Scientist: The target is the histone acetyltransferase Rv0428c-like SH3 domain-containing protein from Nocardiaceae: MTSREPGPPVIGGRVVVRYRLPPGGSHPLTDVIGTLEQLEPTVVIRTADDRVVEIERADIVRLKALGPKPVRRSDGRVR

The starting nanobody, numbered sequentially, is: QVQLQESGGGLEQAGDSLRLSCAASGLTVSSYGMGWFRQAPGKEREFVAYILSGTSTAYYTNSVKGRFTISRDNAKNTVYLQMNSLKPEDTAVYYCARGRRGGFPQDPSGVDYWGQGTQVTVSS

Predicted starting complex, target first:
Amino acid sequence: MTSREPGPPVIGGRVVVRYRLPPGGSHPLTDVIGTLEQLEPTVVIRTADDRVVEIERADIVRLKALGPKPVRRSDGRVR
Amino acid sequence: QVQLQESGGGLEQAGDSLRLSCAASGLTVSSYGMGWFRQAPGKEREFVAYILSGTSTAYYTNSVKGRFTISRDNAKNTVYLQMNSLKPEDTAVYYCARGRRGGFPQDPSGVDYWGQGTQVTVSS
């Protein structure tokens, strides 16, 4: 069903961001899930443990809204 | 050659104000998230304040909200911490910090460059 796709990322919405880390580290990419607090000039995500991360837009590989608020697994699997 | 040099620390009385400065070289302060940490004797270095790259949006630890303000002056390539209503529990060495891109700057592990520190002592 196409209606299951989340809309575009919005401030205050829950998102997942995949982004590049600086050169010289052990990991080239990482993901973060949280509340989108800013889109410009940088992307700011507040995680569930109340920390923030600031991500350069040029480093973003993927930024997606996560669908409706999380549901229990049995509720999230509609067949 | 990133270097961060703090200044402005000193001995103050409770209720006084003090402004710390962090002069940067080898980086443009507006291009990075910048912050302040502090370390009291016998304690872990703790987050105080962080200012986002390119904006005036800032985050503070709860104990300093409403009293401390982080800012930057891009022309001077300098970050400030305005400290009002000082309390004895604010006594610490204060460190300027550059946030690591894509890290969590409220954690020391989210900092990639530290200043050398400036002592702030607040007596009652």
């Amino acid at each position: 069903m196409t209606s299951r796709e989340p809309g575009p990322p919005v401030i205050g919405g829950r998102v997942v961001v995949r982004y590049r880390l600086p050169p010289g580290g052990s990991h080239p990419l990482t993901d973060v899930i949280g509340t989108l607090e800013q889109l410009e000039p940088t992307v700011v995500i507040r995680t569930a443990d109340d920390r923030v991360v600031e991500i350069e837009r040029a480093d973003i590989v993927r930024l997606k809204a996560l669908g409706p608020k999380p549901v229990r697994r049995s509720d999230g699997r509609v067949r | 050659q990133v270097q961060l040099q703090e200044s402005g620390g000193g001995l103050e009385q409770a209720g006084d104000s003090l402004r710390l400065s962090c002069a940067a070289s080898g980086l443009t302060v507006s291009s990075y998230g910048m912050g302040w940490f502090r370390q009291a004797p016998g304690k872990e270095r703790e987050f105080v304040a962080y200012i986002l790259s390119g904006t005036s949006t800032a985050y503070y630890t709860n104990s300093v909200k409403g009293r401390f303000t982080i800012s930057r002056d891009n022309a001077k390539n300098t970050v400030y911490l305005q400290m009002n209503s000082l309390k004895p529990e604010d006594t610490a060495v204060y460190y300027c910090a550059r946030g690591r891109r894509g890290g969590f700057p409220q954690d020391p592990s989210g900092v990639d460059y530290w200043g050398q520190g400036t002592q702030v002592t607040v007596s009652s």

Colleague: All structures and outcomes here are computed predictions, not measurements.

Scientist: The first trial makes G33S, T57N and Y59S in the nanobody. G33 and T57 only graze the target, while Y59 hydrogen-bonds to target E37 and lies against R46 and V52. What happens?

Colleague: Predicted affinity falls. S33 gains a hydrogen bond to target E54, but that probably cannot repay the loss of the tyrosine's contacts.

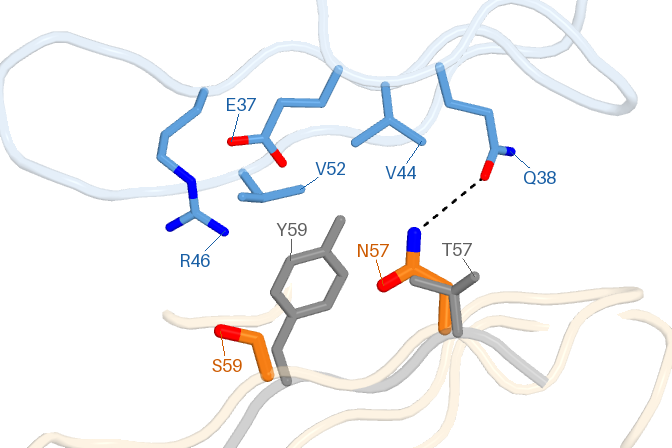
Y59S and T57N near target E37, Q38, R46 and V52, with old side chains gray, new ones orange and target residues blue. The close-ups each come from a single predicted structure, whose polar contacts are dashed; the discussion ignores those that don't recur across predictions.

Scientist: What about S53N, R101N and G102A? S53 hydrogen-bonds to target E54, R101 forms a salt bridge with E56, and G102's backbone bonds to Y19 and E54.

Colleague: They are computed to be highly unfavorable. No reliable pose emerges, so the individual effects are unclear.

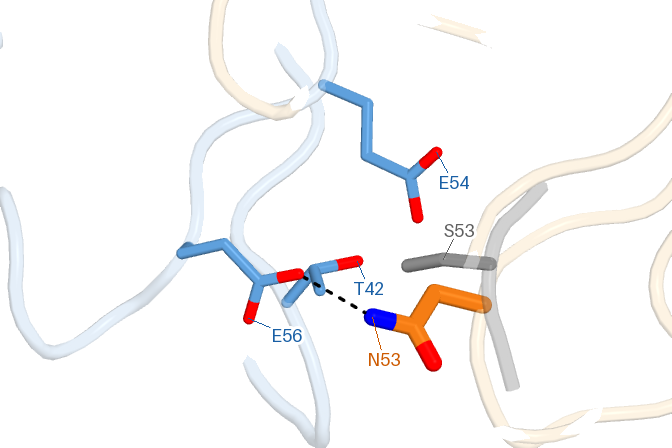
S53N beside target T42, E54 and E56.

Scientist: Next come G103W, Q106Y and D107E. G103 skims target V52 through E54, Q106 touches R51 and bonds to V52's backbone, and D107 pairs with R51.

Colleague: The modelled interaction gets much weaker. W103 reaches target L21 and Y106 keeps the backbone bond, but the R51 salt bridge and Y59's bond to E37 disappear. Two bulky additions may shift the loop.

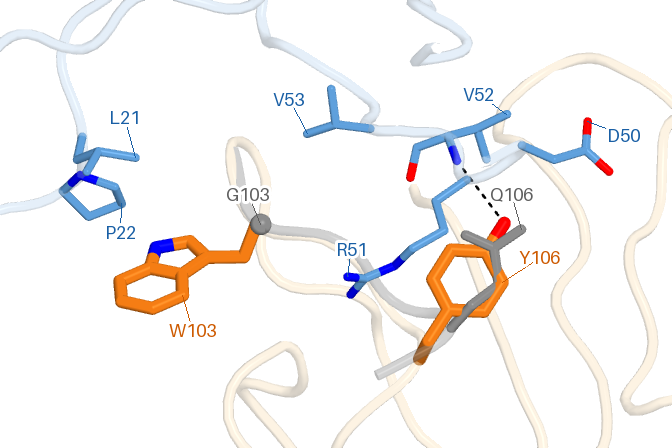
Q106Y and G103W near target L21, R51 and V52.

Scientist: And S53N, Y59L and G103K, where the serine bonds to target E54, the tyrosine spans E37, R46 and V52, and the glycine makes little contact?

Colleague: These are expected to hurt. N53 meets target T42 but keeps only the backbone bond to E54, L59 retains just V52, and K103 adds little. The lost hydrogen bonds likely matter.

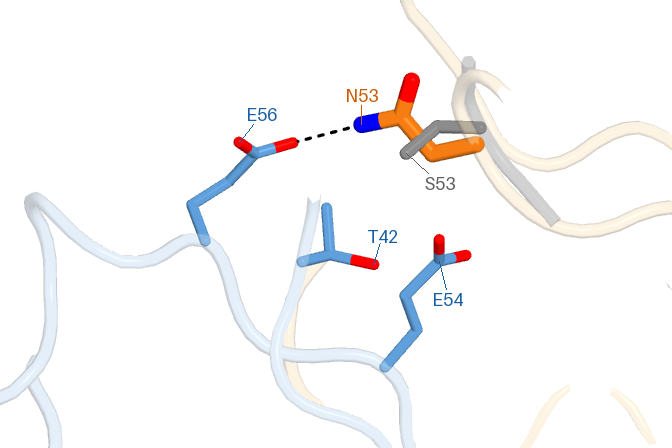
S53N with target T42, E54 and E56.

Scientist: Take R101N and G102F, at the target E56 salt bridge and the backbone bonds to Y19 and E54.

Colleague: Predicted affinity drops. N101 still touches target E56 and F102 rests on L21, but the bridge and both bonds vanish. Nonpolar contact seems a poor substitute.

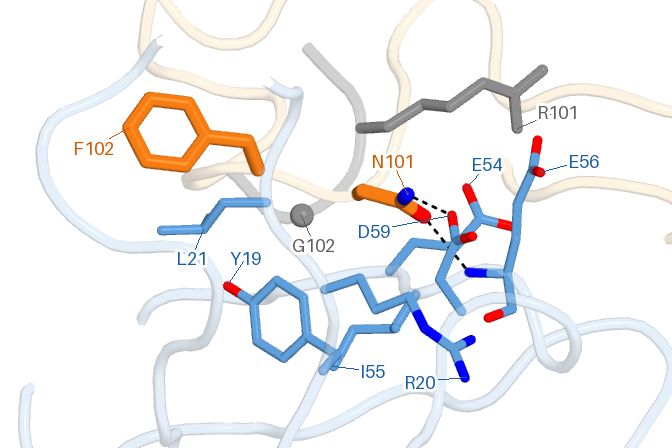
G102F and R101N near target Y19, L21, E54 and E56.

Scientist: What if R101H and G102D change those same residues, alongside Y59V and Q106F, whose originals both contact target V52?

Colleague: The modelled interaction weakens sharply, with no dependable pose. Four hydrogen-bonding or charge-pairing sites change together, so none can be singled out.

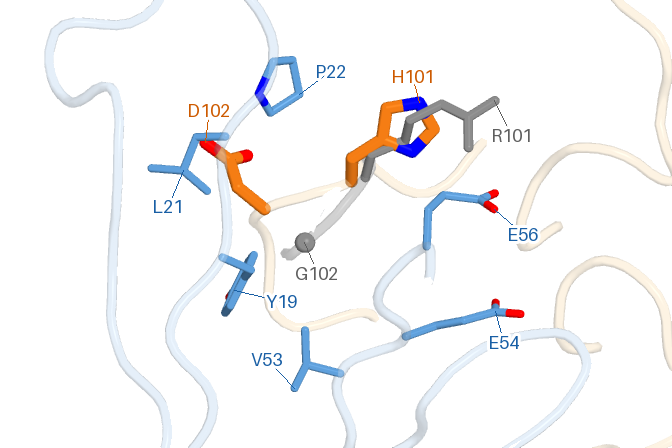
R101H and G102D, overlaid on the working design's pose, near target Y19, E54 and E56.

Scientist: Now S31G, T55P and F104G. S31 has no lasting contact, T55 touches target P41, and F104 nestles among T47, R51, V52 and V53.

Colleague: That set is expected to hurt badly, and the pose becomes uncertain. Removing so well surrounded a ring is a plausible cause, though proline could also distort CDR2.

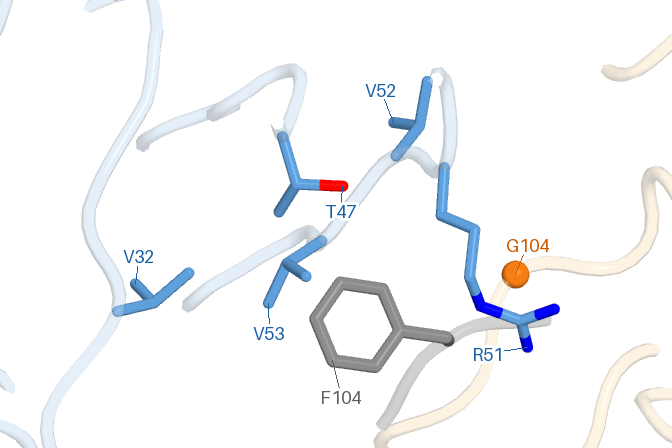
F104G amid target T47, R51, V52 and V53.

Scientist: How about S53L and R101N, replacing the partners of target E54 and E56?

Colleague: The pair is computed to be unfavorable. L53 touches target T42 and N101 hydrogen-bonds to D59, apparently too little to offset losing serine's side-chain bond and the salt bridge.

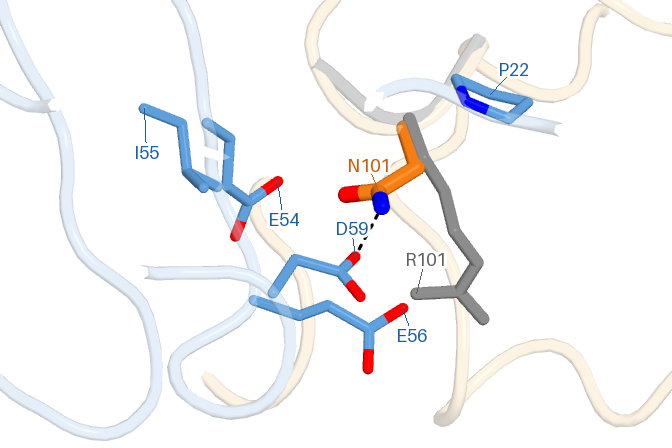
R101N near target E56 and D59.

Scientist: Then G54L and G102A? The nanobody's G54 has no stable contact, while G102 bonds to target Y19 and E54.

Colleague: Predicted affinity plunges, and no convincing pose remains. Glycine permits backbone angles that other residues resist, which may matter in either loop.

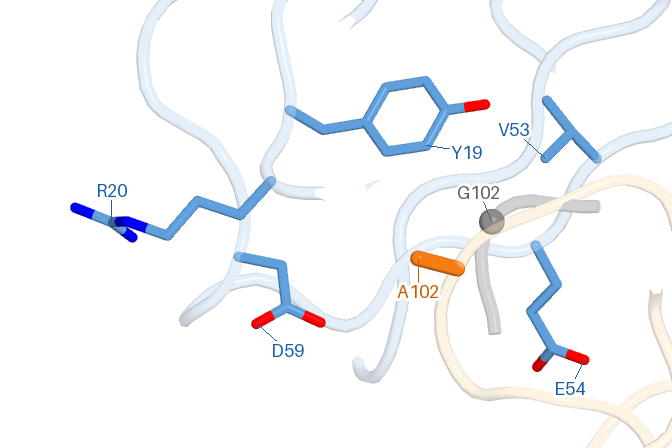
G102A near target Y19 and E54.

Scientist: Consider G33A, G103E and D107N. Both glycines brush target E54, and D107 pairs with R51.

Colleague: They are computed to be strongly unfavorable, with no trustworthy pose. Placing an acid near target E54 while neutralizing R51's partner could explain it.

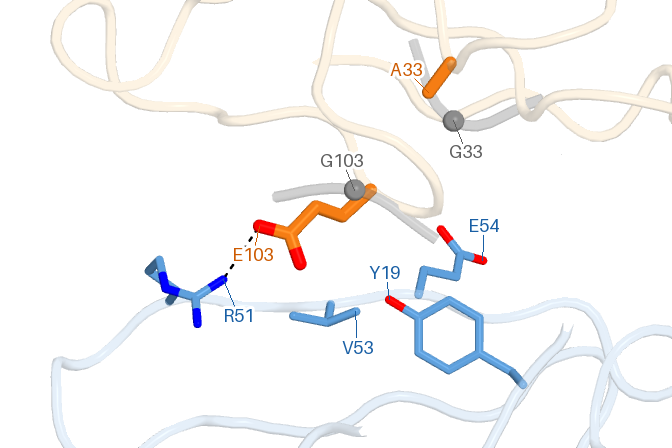
G103E and G33A near target R51, V53 and E54.

Scientist: What do S53Y and G103F do? S53 bonds twice to target E54, and G103 only skirts the same strand.

Colleague: Predicted affinity rises, making this the working design. Y53 keeps the backbone bond, covers target T42, E54 and E56, and hydrogen-bonds to E56, while F103 meets L21. CDR2 also gains bonds to target E54 and Q38, though Y50 and G102 lose theirs to E54. The added surface probably outweighs those losses.

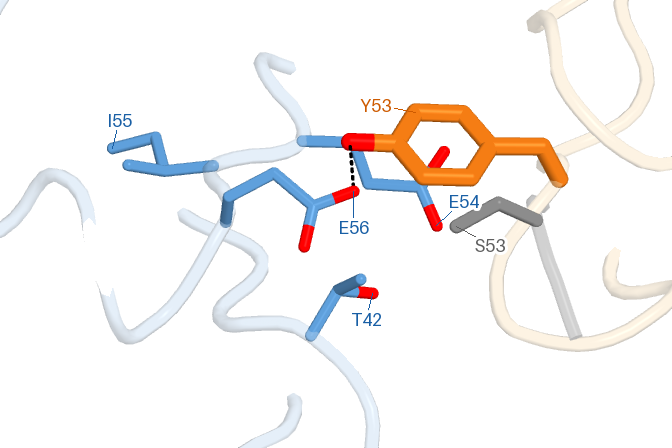
S53Y against target T42, E54 and E56.

Scientist: From there, what about Y53M, G54R, T55P and R101S? Y53 bonds to target E54 and E56, G54 to E54, and T55 to Q38, while R101 now makes only glancing contact.

Colleague: The modelled interaction becomes far weaker. M53 keeps the packing but loses the bond to target E56. R54 switches to Q38 and P41, P55 loses its hydrogen bond, and S101 bonds to E56's backbone. Since Y50 and G102 also regain bonds, the contacts don't explain so large a drop.

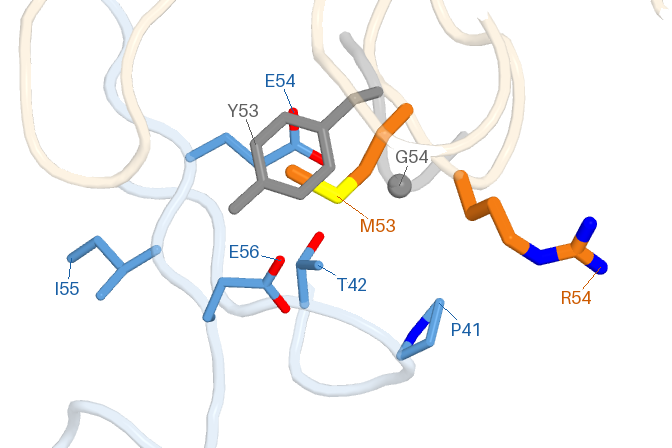
Y53M and G54R near target P41, T42, E54 and E56.

Scientist: Next are Y53D, G54N, Y59D and F104I. The first two residues bond to target E54, Y59 bonds to E37, and F104's contacts now include V32.

Colleague: These are expected to hurt greatly, and no credible pose appears. Three rings go, and two acids arrive near target glutamates, so lost packing and repulsion may both contribute.

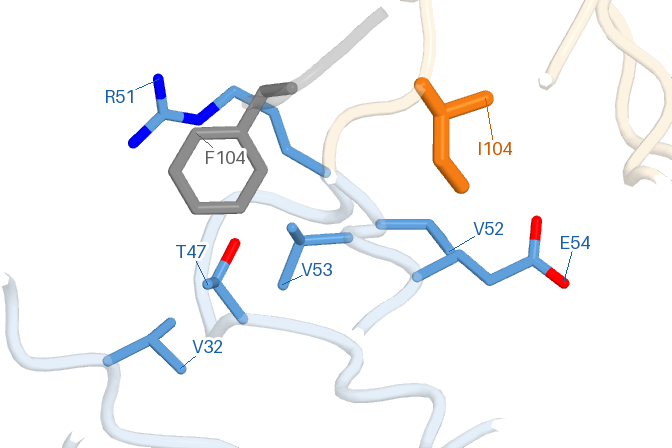
F104I, overlaid on the working design's pose, among target V32, T47, R51 and V53.

Scientist: And P105I, D107E and P108V? P105 grazes target V52, D107 pairs with R51, and P108 has no regular partner.

Colleague: The modelled interaction gets stronger, and all three join the working design. I105 lies against target V52 and bonds to it backbone to backbone, plausibly because isoleucine has the amide hydrogen that proline lacks. E107 keeps the salt bridge, and V108 stays clear of the target. G102 regains its bond to target E54, while CDR2 gives up its three recently gained bonds.

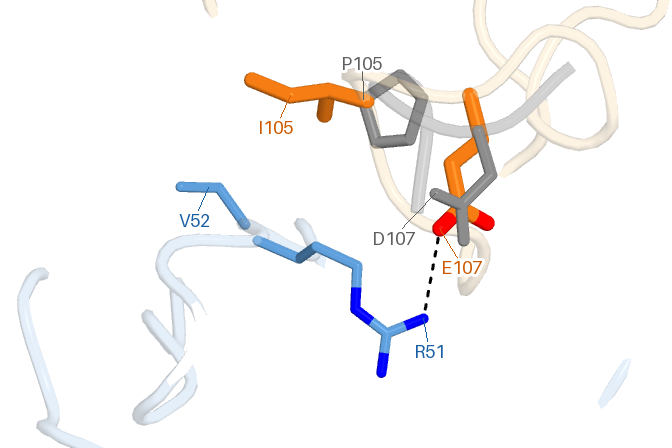
P105I and D107E beside target R51 and V52.

Scientist: What about Y32N, Y53K, G99I and R100K? Only Y53 makes steady contact, touching target T42 and bonding to E54 through its backbone.

Colleague: The combination is computed to be favorable and becomes the working design. K53 keeps those contacts and adds a salt bridge to target E56, which suits this acidic patch, although F103 leaves L21. The other three still have no steady partner, but indirect effects are possible.

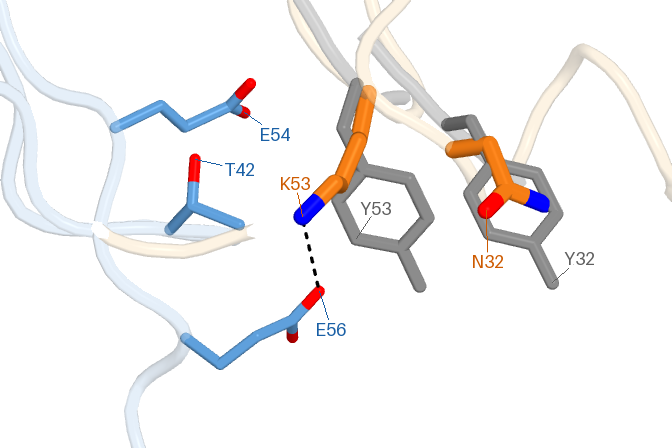
Y53K and Y32N with target T42, E54 and E56.

Scientist: Take L52I and F104S. L52 rests on target V44 and E54, and F104 sits among V32, T47 and R51 through V53.

Colleague: Predicted affinity falls. I52 loses target V44, and S104 keeps only R51. Both changes thin the nonpolar packing, the likely cost.

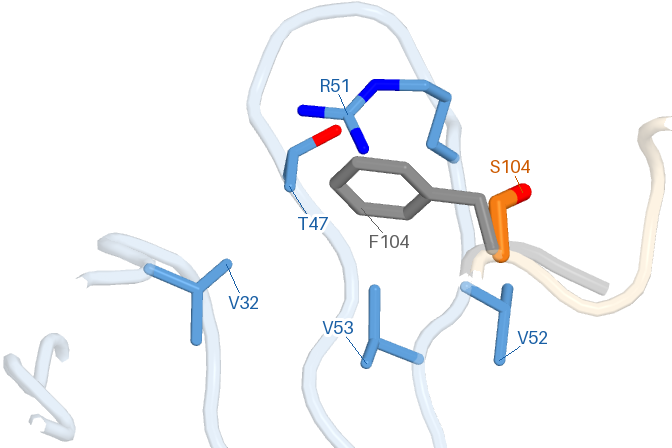
F104S amid target V32, T47, R51 and V53.

Scientist: Now K53I, Y59F and R101Q. K53 pairs with target E56, Y59 bonds to E37, and R101 currently pairs with target D59.

Colleague: Predicted affinity is about level, so the working design stays. Both salt bridges and the E37 bond go, and F59 holds only target V52. New packing may compensate, with I53 on target E56, Q101 on I55 and F103 back on L21.

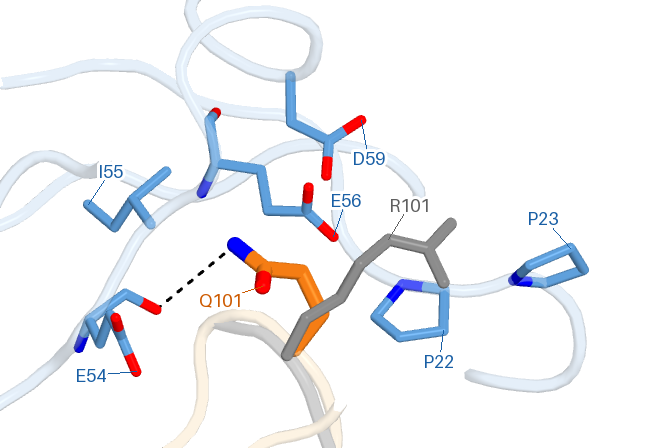
R101Q near target P22, I55, E56 and D59.

Scientist: And F104Y with I105F, where F104 fills the patch around target V53 and I105 holds V52?

Colleague: The modelled interaction barely changes, and neither mutation is kept. Y104 retains all but target V32, and F105 keeps both the packing and the backbone bond to V52. Y59's contact with target R46 and G102's bond to E54 lapse, but both new rings seem tolerated.

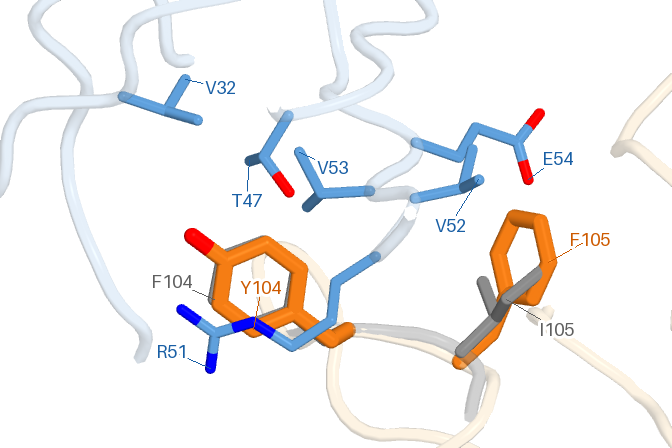
F104Y and I105F near target V32, T47, V52 and V53.

Scientist: Which design is best overall?

Colleague: The one carrying Y32N, S53K, G99I, R100K, G103F, P105I, D107E and P108V. Its predicted affinity is far above the start's, with a confidently modelled interface.

Its sequence is: QVQLQESGGGLEQAGDSLRLSCAASGLTVSSNGMGWFRQAPGKEREFVAYILKGTSTAYYTNSVKGRFTISRDNAKNTVYLQMNSLKPEDTAVYYCARIKRGFFIQEVSGVDYWGQGTQVTVSS

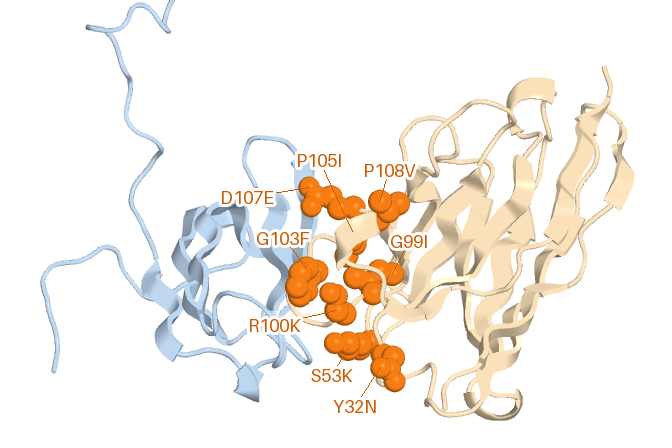
The final complex, with the target pale blue, the nanobody pale orange and mutated side chains as orange spheres.

Scientist: So what does this target want?

Colleague: The predictions favor a binder that follows the target strand from R51 to E54, with backbone bonds from G102 and a non-proline residue at 105, and with Q106 also bonding to target V52. They favor an aromatic ring at 104, leucine at 52 against target V44, and tyrosine or phenylalanine at 59. Phenylalanine at 103, beside target L21 and P22, belongs to the best design too.

Around that core, an acid at 107 suits target R51. Lysine at 53 and arginine at 101 complement target E56 and D59, though packing may stand in for those charges.

The predictions argue against replacing G102, shrinking 59 or 104, putting proline at 55, or adding acids near the target's glutamates. Because mutations always come in groups, each of these preferences is an inference.